# Editing a minibinder against a CdiI immunity protein

The target is a CdiI immunity protein domain-containing protein from Sphingomonadales.

Target sequence: MGMSRKLRKEAEDRWPNLKNFLECYLHQDWPVDDGTLENAVDRAVVETPLSALKSVASEWWQWNSSAGSAPDPRRQINDGLGVNVHFQTPFDARQFMNLVYDKLIVAIRKDEKGWKP

Starting binder sequence: ENIIFFFHKAAFERMEARRADIIAGNPDLRAAFLEVKRDFEEYERRYGGSGADSAALKALIHSFNELRDALHEELMRRQARRRRRR

Predicted structure:
């Protein structure tokens, strides 16, 4: 089994809600559809109901504490989570995932103050 | 699994809206689009109230992703043609 297929299978097994949330909004057409990465993530958050956002945020934390803690998480994000974004550096990839978490938490806490994954 | 279906249904509806001109202008893509639309409607009819079928959902996602890729290729062809005409 190739590395990309292994990473995809792991993400499907361990973080299915996070993977599908990101993959559906950060597919290859997001630059045409949304213009900027922030706009694509904003739309994903706005369109997702609260219970689903909580599931995604909980899996974000699980991912971040495991696969996401690697020195270079870019393949985990691109191949595993299906994110079609070119990350120049590992730092850029971490900043992207941090942007995702921050937007999730802000949205959840609008309705449930103090919520933590 | 209901959450995963929701993500893909939302993505499909957005693709429908965003690619309407391509879909209308290409009979093969329109036929493929209508097939996937029917598949989403059938999945929702069968499983929307009682739970999910993992194999059926994976098949639906596969069909949707194939359509998405085909629409992406046509979008790229149209962008390339516009650059040549300028």
């Amino acid at each position: 089994m190739g590395m990309s297929r292994k990473l995809r299978k792991e993400a499907e097994d361990r973080w299915p809600n996070l993977k599908n949330f990101l993959e559906c909004y950060l597919h290859q057409d997001w630059p045409v559809d949304d213009g900027t990465l922030e706009n694509a993530v904003d739309r994903a958050v706005v369109e997702t109901p609260l219970s689903a956002l909580k599931s995604v945020a909980s899996e974000w934390w699980q991912w971040n504490s495991s696969a996401g803690s690697a020195p270079d998480p870019r393949r985990q994000i691109n191949d595993g989570l299906g994110v079609n974004v070119h990350f120049q550096t590992p730092f850029d990839a971490r900043q992207f995932m941090n942007l995702v978490y921050d937007k999730l938490i802000v949205a959840i806490r609008k309705d449930e103050k103090g919520w933590k994954p | 699994e209901n959450i995963i279906f929701f993500f893909h249904k939302a993505a499909f509806e957005r693709m429908e809206a965003r690619r309407a001109d391509i879909i209308a202008g290409n009979p093969d893509l329109r036929a493929a689009f209508l097939e996937v639309k029917r598949d989403f409607e059938e999945y929702e009819r069968r499983y929307g109230g009682s739970g999910a079928d993992s194999a059926a959902l994976k098949a639906l996602i596969h069909s949707f992703n194939e359509l998405r890729d085909a629409l992406h290729e046509e979008l790229m062809r149209r962008q390339a043609r516009r650059r040549r005409r300028r």

Nothing here comes from a binding experiment: every structure and every effect is a computed prediction.

## The target's Q28 loop and the binder's N-terminal end

In round 1, H72N in the binder is predicted to weaken binding sharply relative to the parent sequence, the best design so far. H72, on the binder's helix 3, rests against target Q28 and hydrogen bonds to target D29. With asparagine there, the binder has no reliable modelled placement. The shorter amide probably cannot replace a ring that both packs and donates a hydrogen bond. The edit is dropped.

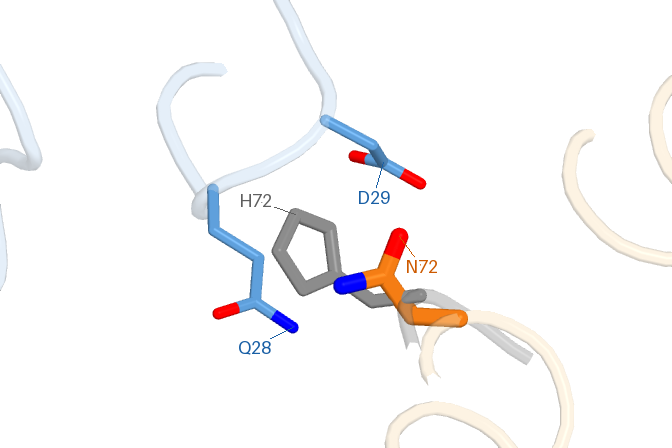
H72N beside target Q28 and D29, with the old side chain gray, the new one orange and the target's residues blue. Throughout, dashed lines are the polar contacts of just the one model drawn; the text counts only contacts that most of the models share.

In round 2, F7V+D69E is computed to be highly unfavorable for binding. F7, on the binder's helix 1, lies against target N20, F21, C24 and T48, whereas valine reaches only N20 and C24. On helix 3, E69 keeps the aspartate's hydrogen bond to target Q28. The missing aromatic bulk is the likelier cause, though the edits are not tested separately. Neither is kept.

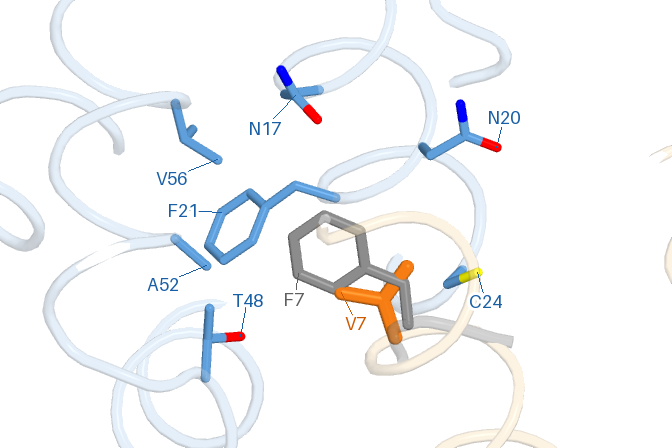
F7V among target N20, F21, C24 and T48.

In round 3, the I4V variant is predicted to engage the target less strongly than the parent sequence does. Binder I4 sits against target N20, and valine keeps that contact while also touching P16. Binder I3 and F7 pick up target N17, and binder K58 comes near target K9, a like charge. These contacts do not clearly explain the loss. Isoleucine stays.

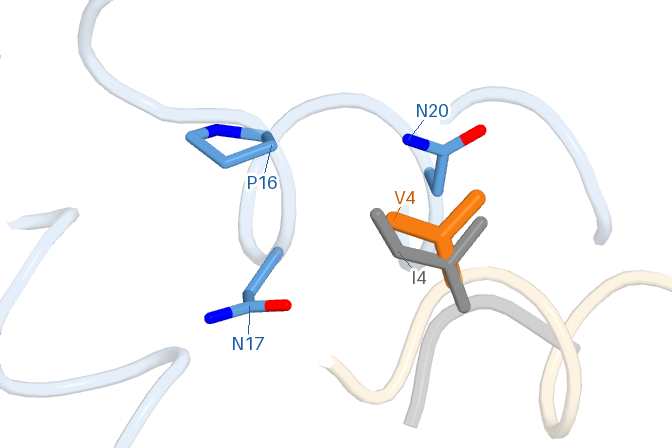
I4V near target P16, N17 and N20.

Round 4 compares the parent sequence with the A11S variant, and the better predicted binder is the variant. Alanine, on the binder's helix 1, simply touches target C24. Serine preserves that contact and adds a hydrogen bond to the C24 backbone, while binder R68 gains a hydrogen bond to target H27 and contact with Q28. A hydroxyl seems to suit this spot because it finds a polar partner while adding little bulk. A11S is carried forward.

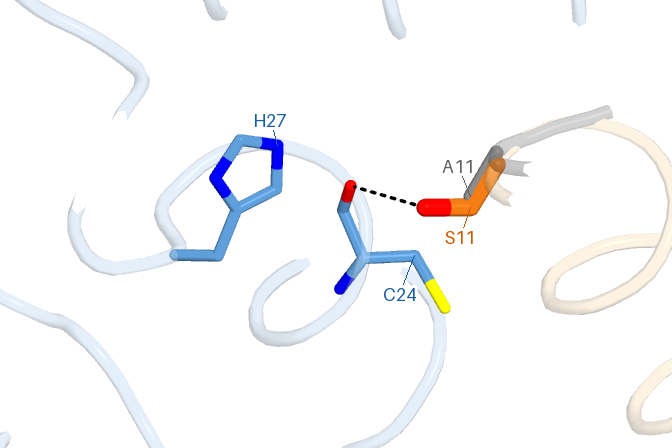
A11S beside target C24 and H27.

In round 5, I3M in the binder is expected to leave binding about as it is. Isoleucine and methionine both lean on target A52 from the start of helix 1. This small nonpolar patch apparently accepts a branched or a straight side chain. The parent sequence keeps I3.

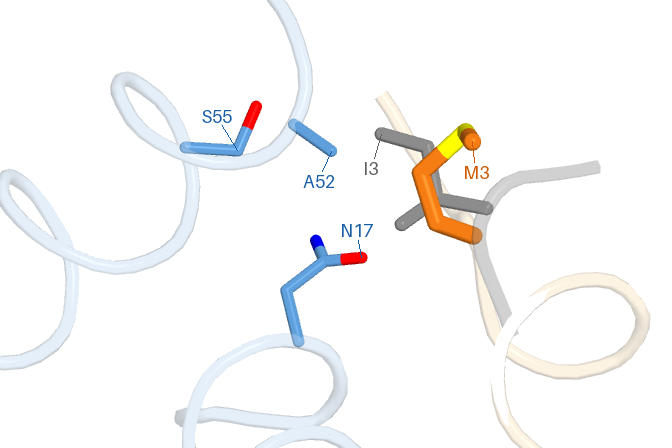
I3M near target N17, A52 and S55.

## Target C24 and its polar surroundings

In round 6, H8R+R19K is predicted to be very unfavorable for binding. Binder H8 hydrogen bonds to target N20 and touches C24. Arginine does both and adds a salt bridge to target E23. Farther along helix 1, binder R19 bridges target D29 and D33, but lysine holds only D29.

Despite some new contacts elsewhere, binder S11, R18 and R68 lose their hydrogen bonds to target C24, D33 and H27, respectively. A new salt bridge may be poor compensation for disturbing this network, although either edit could be responsible. Both are discarded.

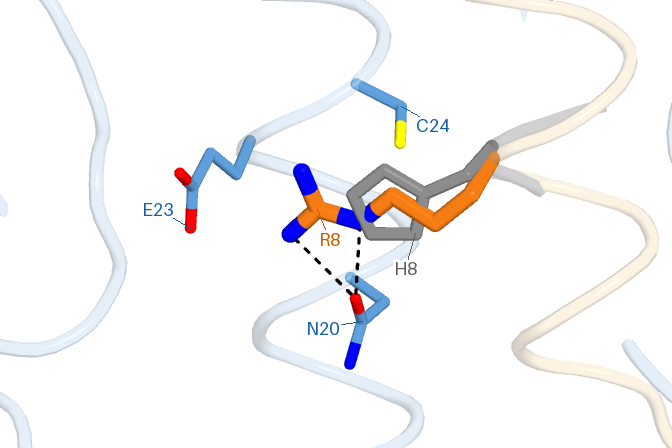
H8R beside target N20, E23 and C24.

In round 7, the A10S+R14F variant is modelled to engage the target far less strongly than the parent sequence does. On binder helix 1, A10 only grazes target Y25, and serine finds no lasting partner. Binder R14 forms a salt bridge with target D34 and lies against R43 despite their like charges. Phenylalanine turns to target C24 and Y25 instead.

The binder shifts, making some new contacts but separating its I4, F6 and F7 from target N20, P49 and C24, respectively. The charged arginine may help hold the helix in register, but this pair cannot establish that. Neither edit is retained.

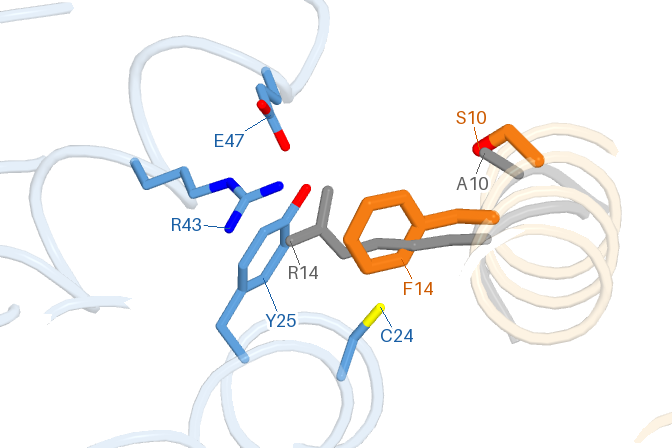
R14F and A10S near target C24, Y25, R43 and E47, with the old binder laid onto the new pose.

Round 8 sets the I3L+F7L variant against the parent sequence, and the better predicted binder is the parent. Binder L3 keeps target A52 and adds N17. Binder F7 now spans target N20, F21, C24, T48 and V56, of which leucine retains only N20 and F21. As with valine, a smaller aliphatic side chain seems unable to cover the surface that the ring does, though I3L may also contribute. Both edits are dropped.

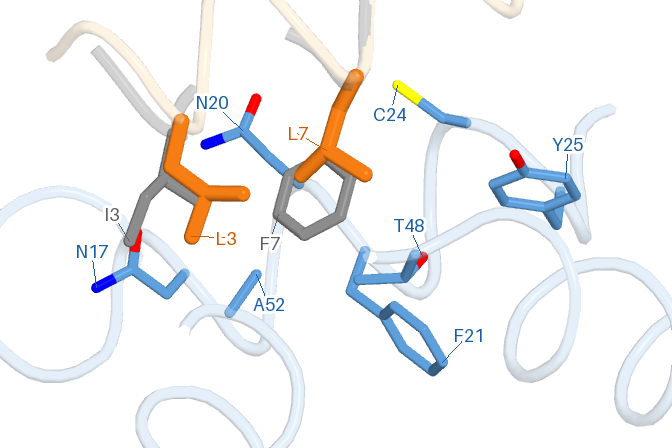
F7L and I3L among target N17, N20, F21, C24, T48 and A52.

In round 9, F7I+H72E in the binder is predicted to weaken binding greatly. The pair removes both the phenyl ring from the patch around target F21 and the histidine from target Q28 and D29, and no dependable bound arrangement emerges. Glutamate would also put a negative charge beside D29. Either change could plausibly suffice, and the parent sequence stands.

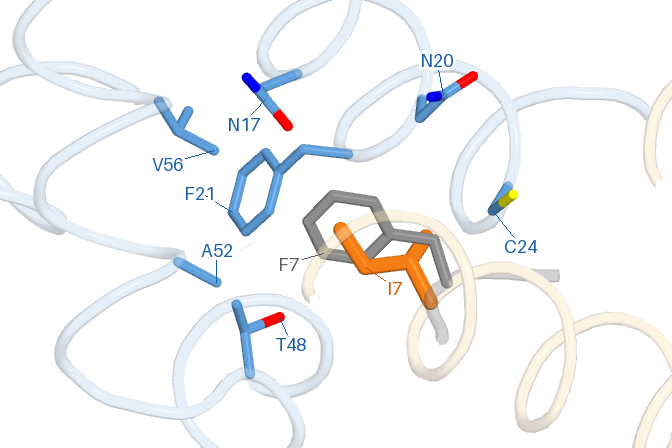
F7I amid target N20, F21, C24, T48 and V56.

## Side chains facing target H27, N20 and P49

In round 10, R68K+D69E is computed to be unfavorable for binding. R68, on the binder's helix 3, hydrogen bonds to target H27 and rests against H27 and Q28. Lysine makes no persistent contact, while binder E69 still hydrogen bonds to Q28.

Binder R14 gains contact with target Y25 and binder H72 a hydrogen bond to Q28, but the S11 hydrogen bond and the salt bridges to target D34 and D29 disappear. Arginine's flat guanidinium group may matter more than its charge alone, although D69E could share the blame. Neither edit is kept.

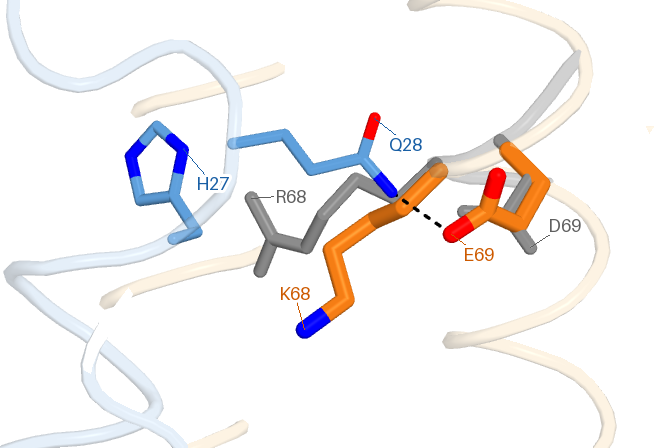
R68K and D69E beside target H27 and Q28.

In round 11, the H8T variant is predicted to engage the target much less strongly than the parent sequence does. Binder H8 reaches both target N20 and C24, and with threonine no trustworthy placement is found. Histidine and arginine can both make those contacts, so threonine may simply be too short. Its branching near the backbone also suits a helix poorly. H8 stays.

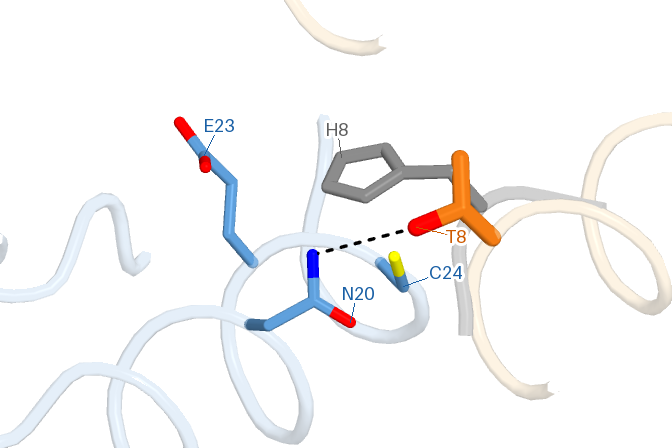
H8T near target N20, E23 and C24.

Round 12 compares the F6L variant with the parent sequence, and neither is clearly the better predicted binder. F6, on binder helix 1, touches P49 in a target loop, whereas leucine has no steady partner. Losing that contact costs little, which suggests that this ring is peripheral, unlike its neighbor F7. The edit is not adopted.

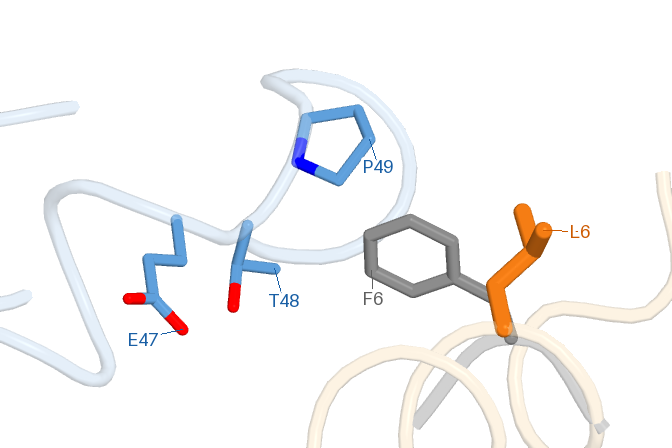
F6L near target E47, T48 and P49.

## The interface rim and the binder's helices 2 and 3

In round 13, A10K+D69S in the binder is predicted to strengthen binding. Where binder A10 scarcely reaches target Y25, lysine extends to lie against target E47. Their charges are complementary, though no salt bridge is seen. Binder S69 keeps the hydrogen bond to target Q28, while binder R68 loses its contact with Q28. Both edits make the binder more positive, which may suit this largely acidic surface, but their shares cannot be separated. Both are carried forward.

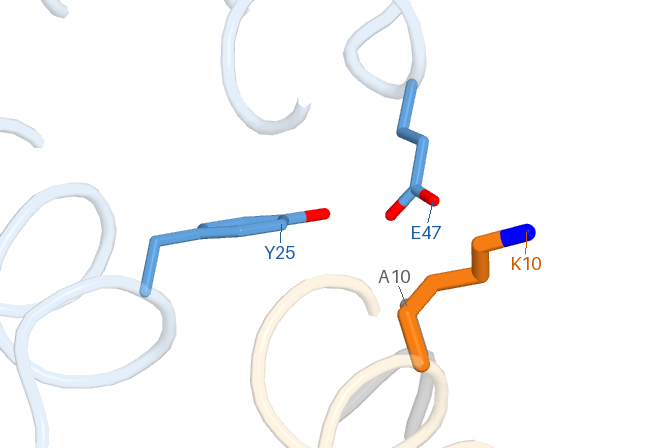
A10K beside target Y25 and E47.

In round 14, I3M+N65K is computed to be favorable for binding. Binder M3 touches target A52 just as isoleucine does. On helix 3, binder N65 only brushes target E23, but lysine forms a salt bridge with it, despite lying near target K19. Binder F7 also gains target N17, and binder K58 approaches the like-charged target K9. Since I3M alone makes little difference on an earlier parent, the new salt bridge is the likelier source of the gain. Both edits join the parent sequence.

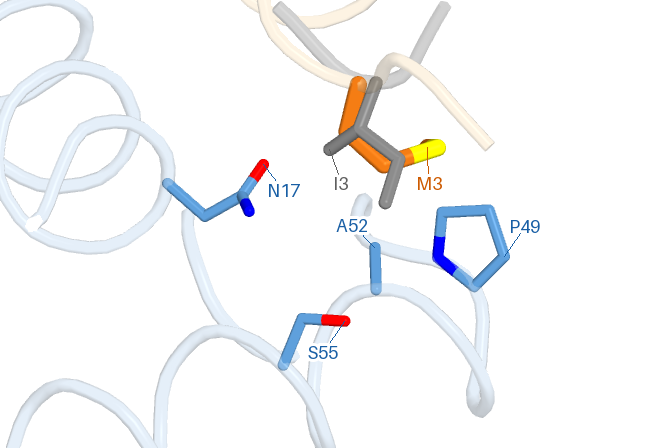
I3M near target N17, P49, A52 and S55.

In round 15, the R38A+D39E variant is expected to engage the target about as strongly as the parent sequence does. Both positions lie on the binder's helix 2 and make no lasting contact with the target before or after the change, which probably explains the indifference. Neither edit is adopted.

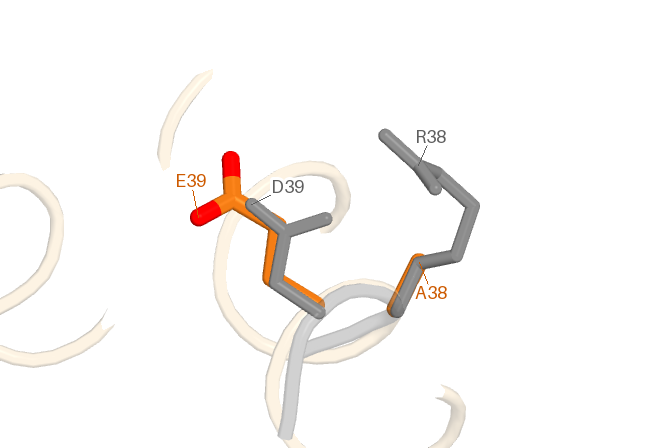
R38A and D39E, with no target residue close enough to be drawn.

Round 16 sets the R68N variant against the parent sequence, and the better predicted binder is the parent, by a wide margin. Binder R68 hydrogen bonds to target H27 and lies against H27 and Q28, while asparagine merely skims D29. This lone edit shows that the position matters. Together with the lysine variant, it suggests that the loop calls for both arginine's reach and its broad tip. R68 stays.

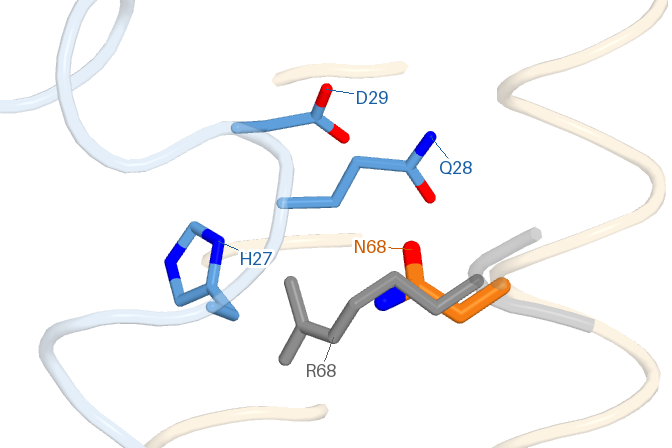
R68N beside target H27, Q28 and D29.

## What this target wants from a binder

The best design overall carries I3M+A10K+A11S+N65K+D69S. It is predicted to bind far better than the starting design, and its interface is modelled with confidence.

Final binder sequence: ENMIFFFHKKSFERMEARRADIIAGNPDLRAAFLEVKRDFEEYERRYGGSGADSAALKALIHSFKELRSALHEELMRRQARRRRRR

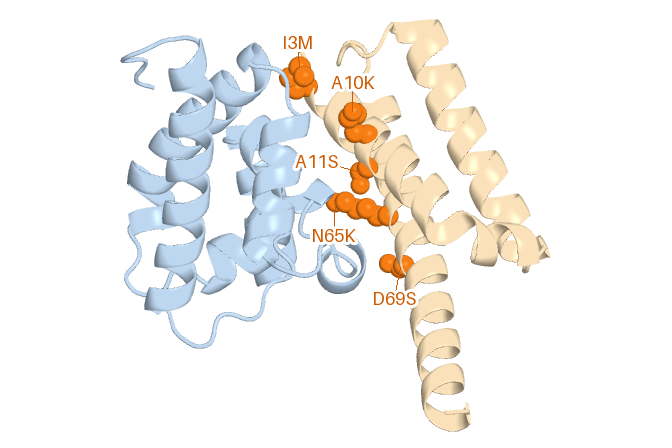
The final complex, with the target pale blue, the binder pale orange and the side chains that differ from the start as orange spheres.

On the binder's helix 1, the predictions favor a large aromatic ring at position 7, covering target N20, F21, C24 and T48. Around it, they prefer isoleucine to valine at 4, histidine at 8 to reach target N20, and a small hydroxyl at 11 to bond to the target C24 backbone. Binder R14 and R19 supply salt bridges, in the final model to target E47 and to D29 and D33, respectively, though each is tested only in a paired edit. Binder R18, never edited, hydrogen bonds to the target D33 backbone.

On helix 3, the predictions favor R68 and H72 against the target's H27–D29 loop, and probably lysine at 65 opposite target E23. Binder K10 and S69 are favored as a pair, though neither makes a steady contact in the final model. Binder positions 3, 6, 38 and 39 appear more forgiving.

The changes to avoid, by these predictions, are shrinking binder F7, shortening H8, R68 or H72, and gaining a local contact at the expense of the surrounding hydrogen bonds and salt bridges.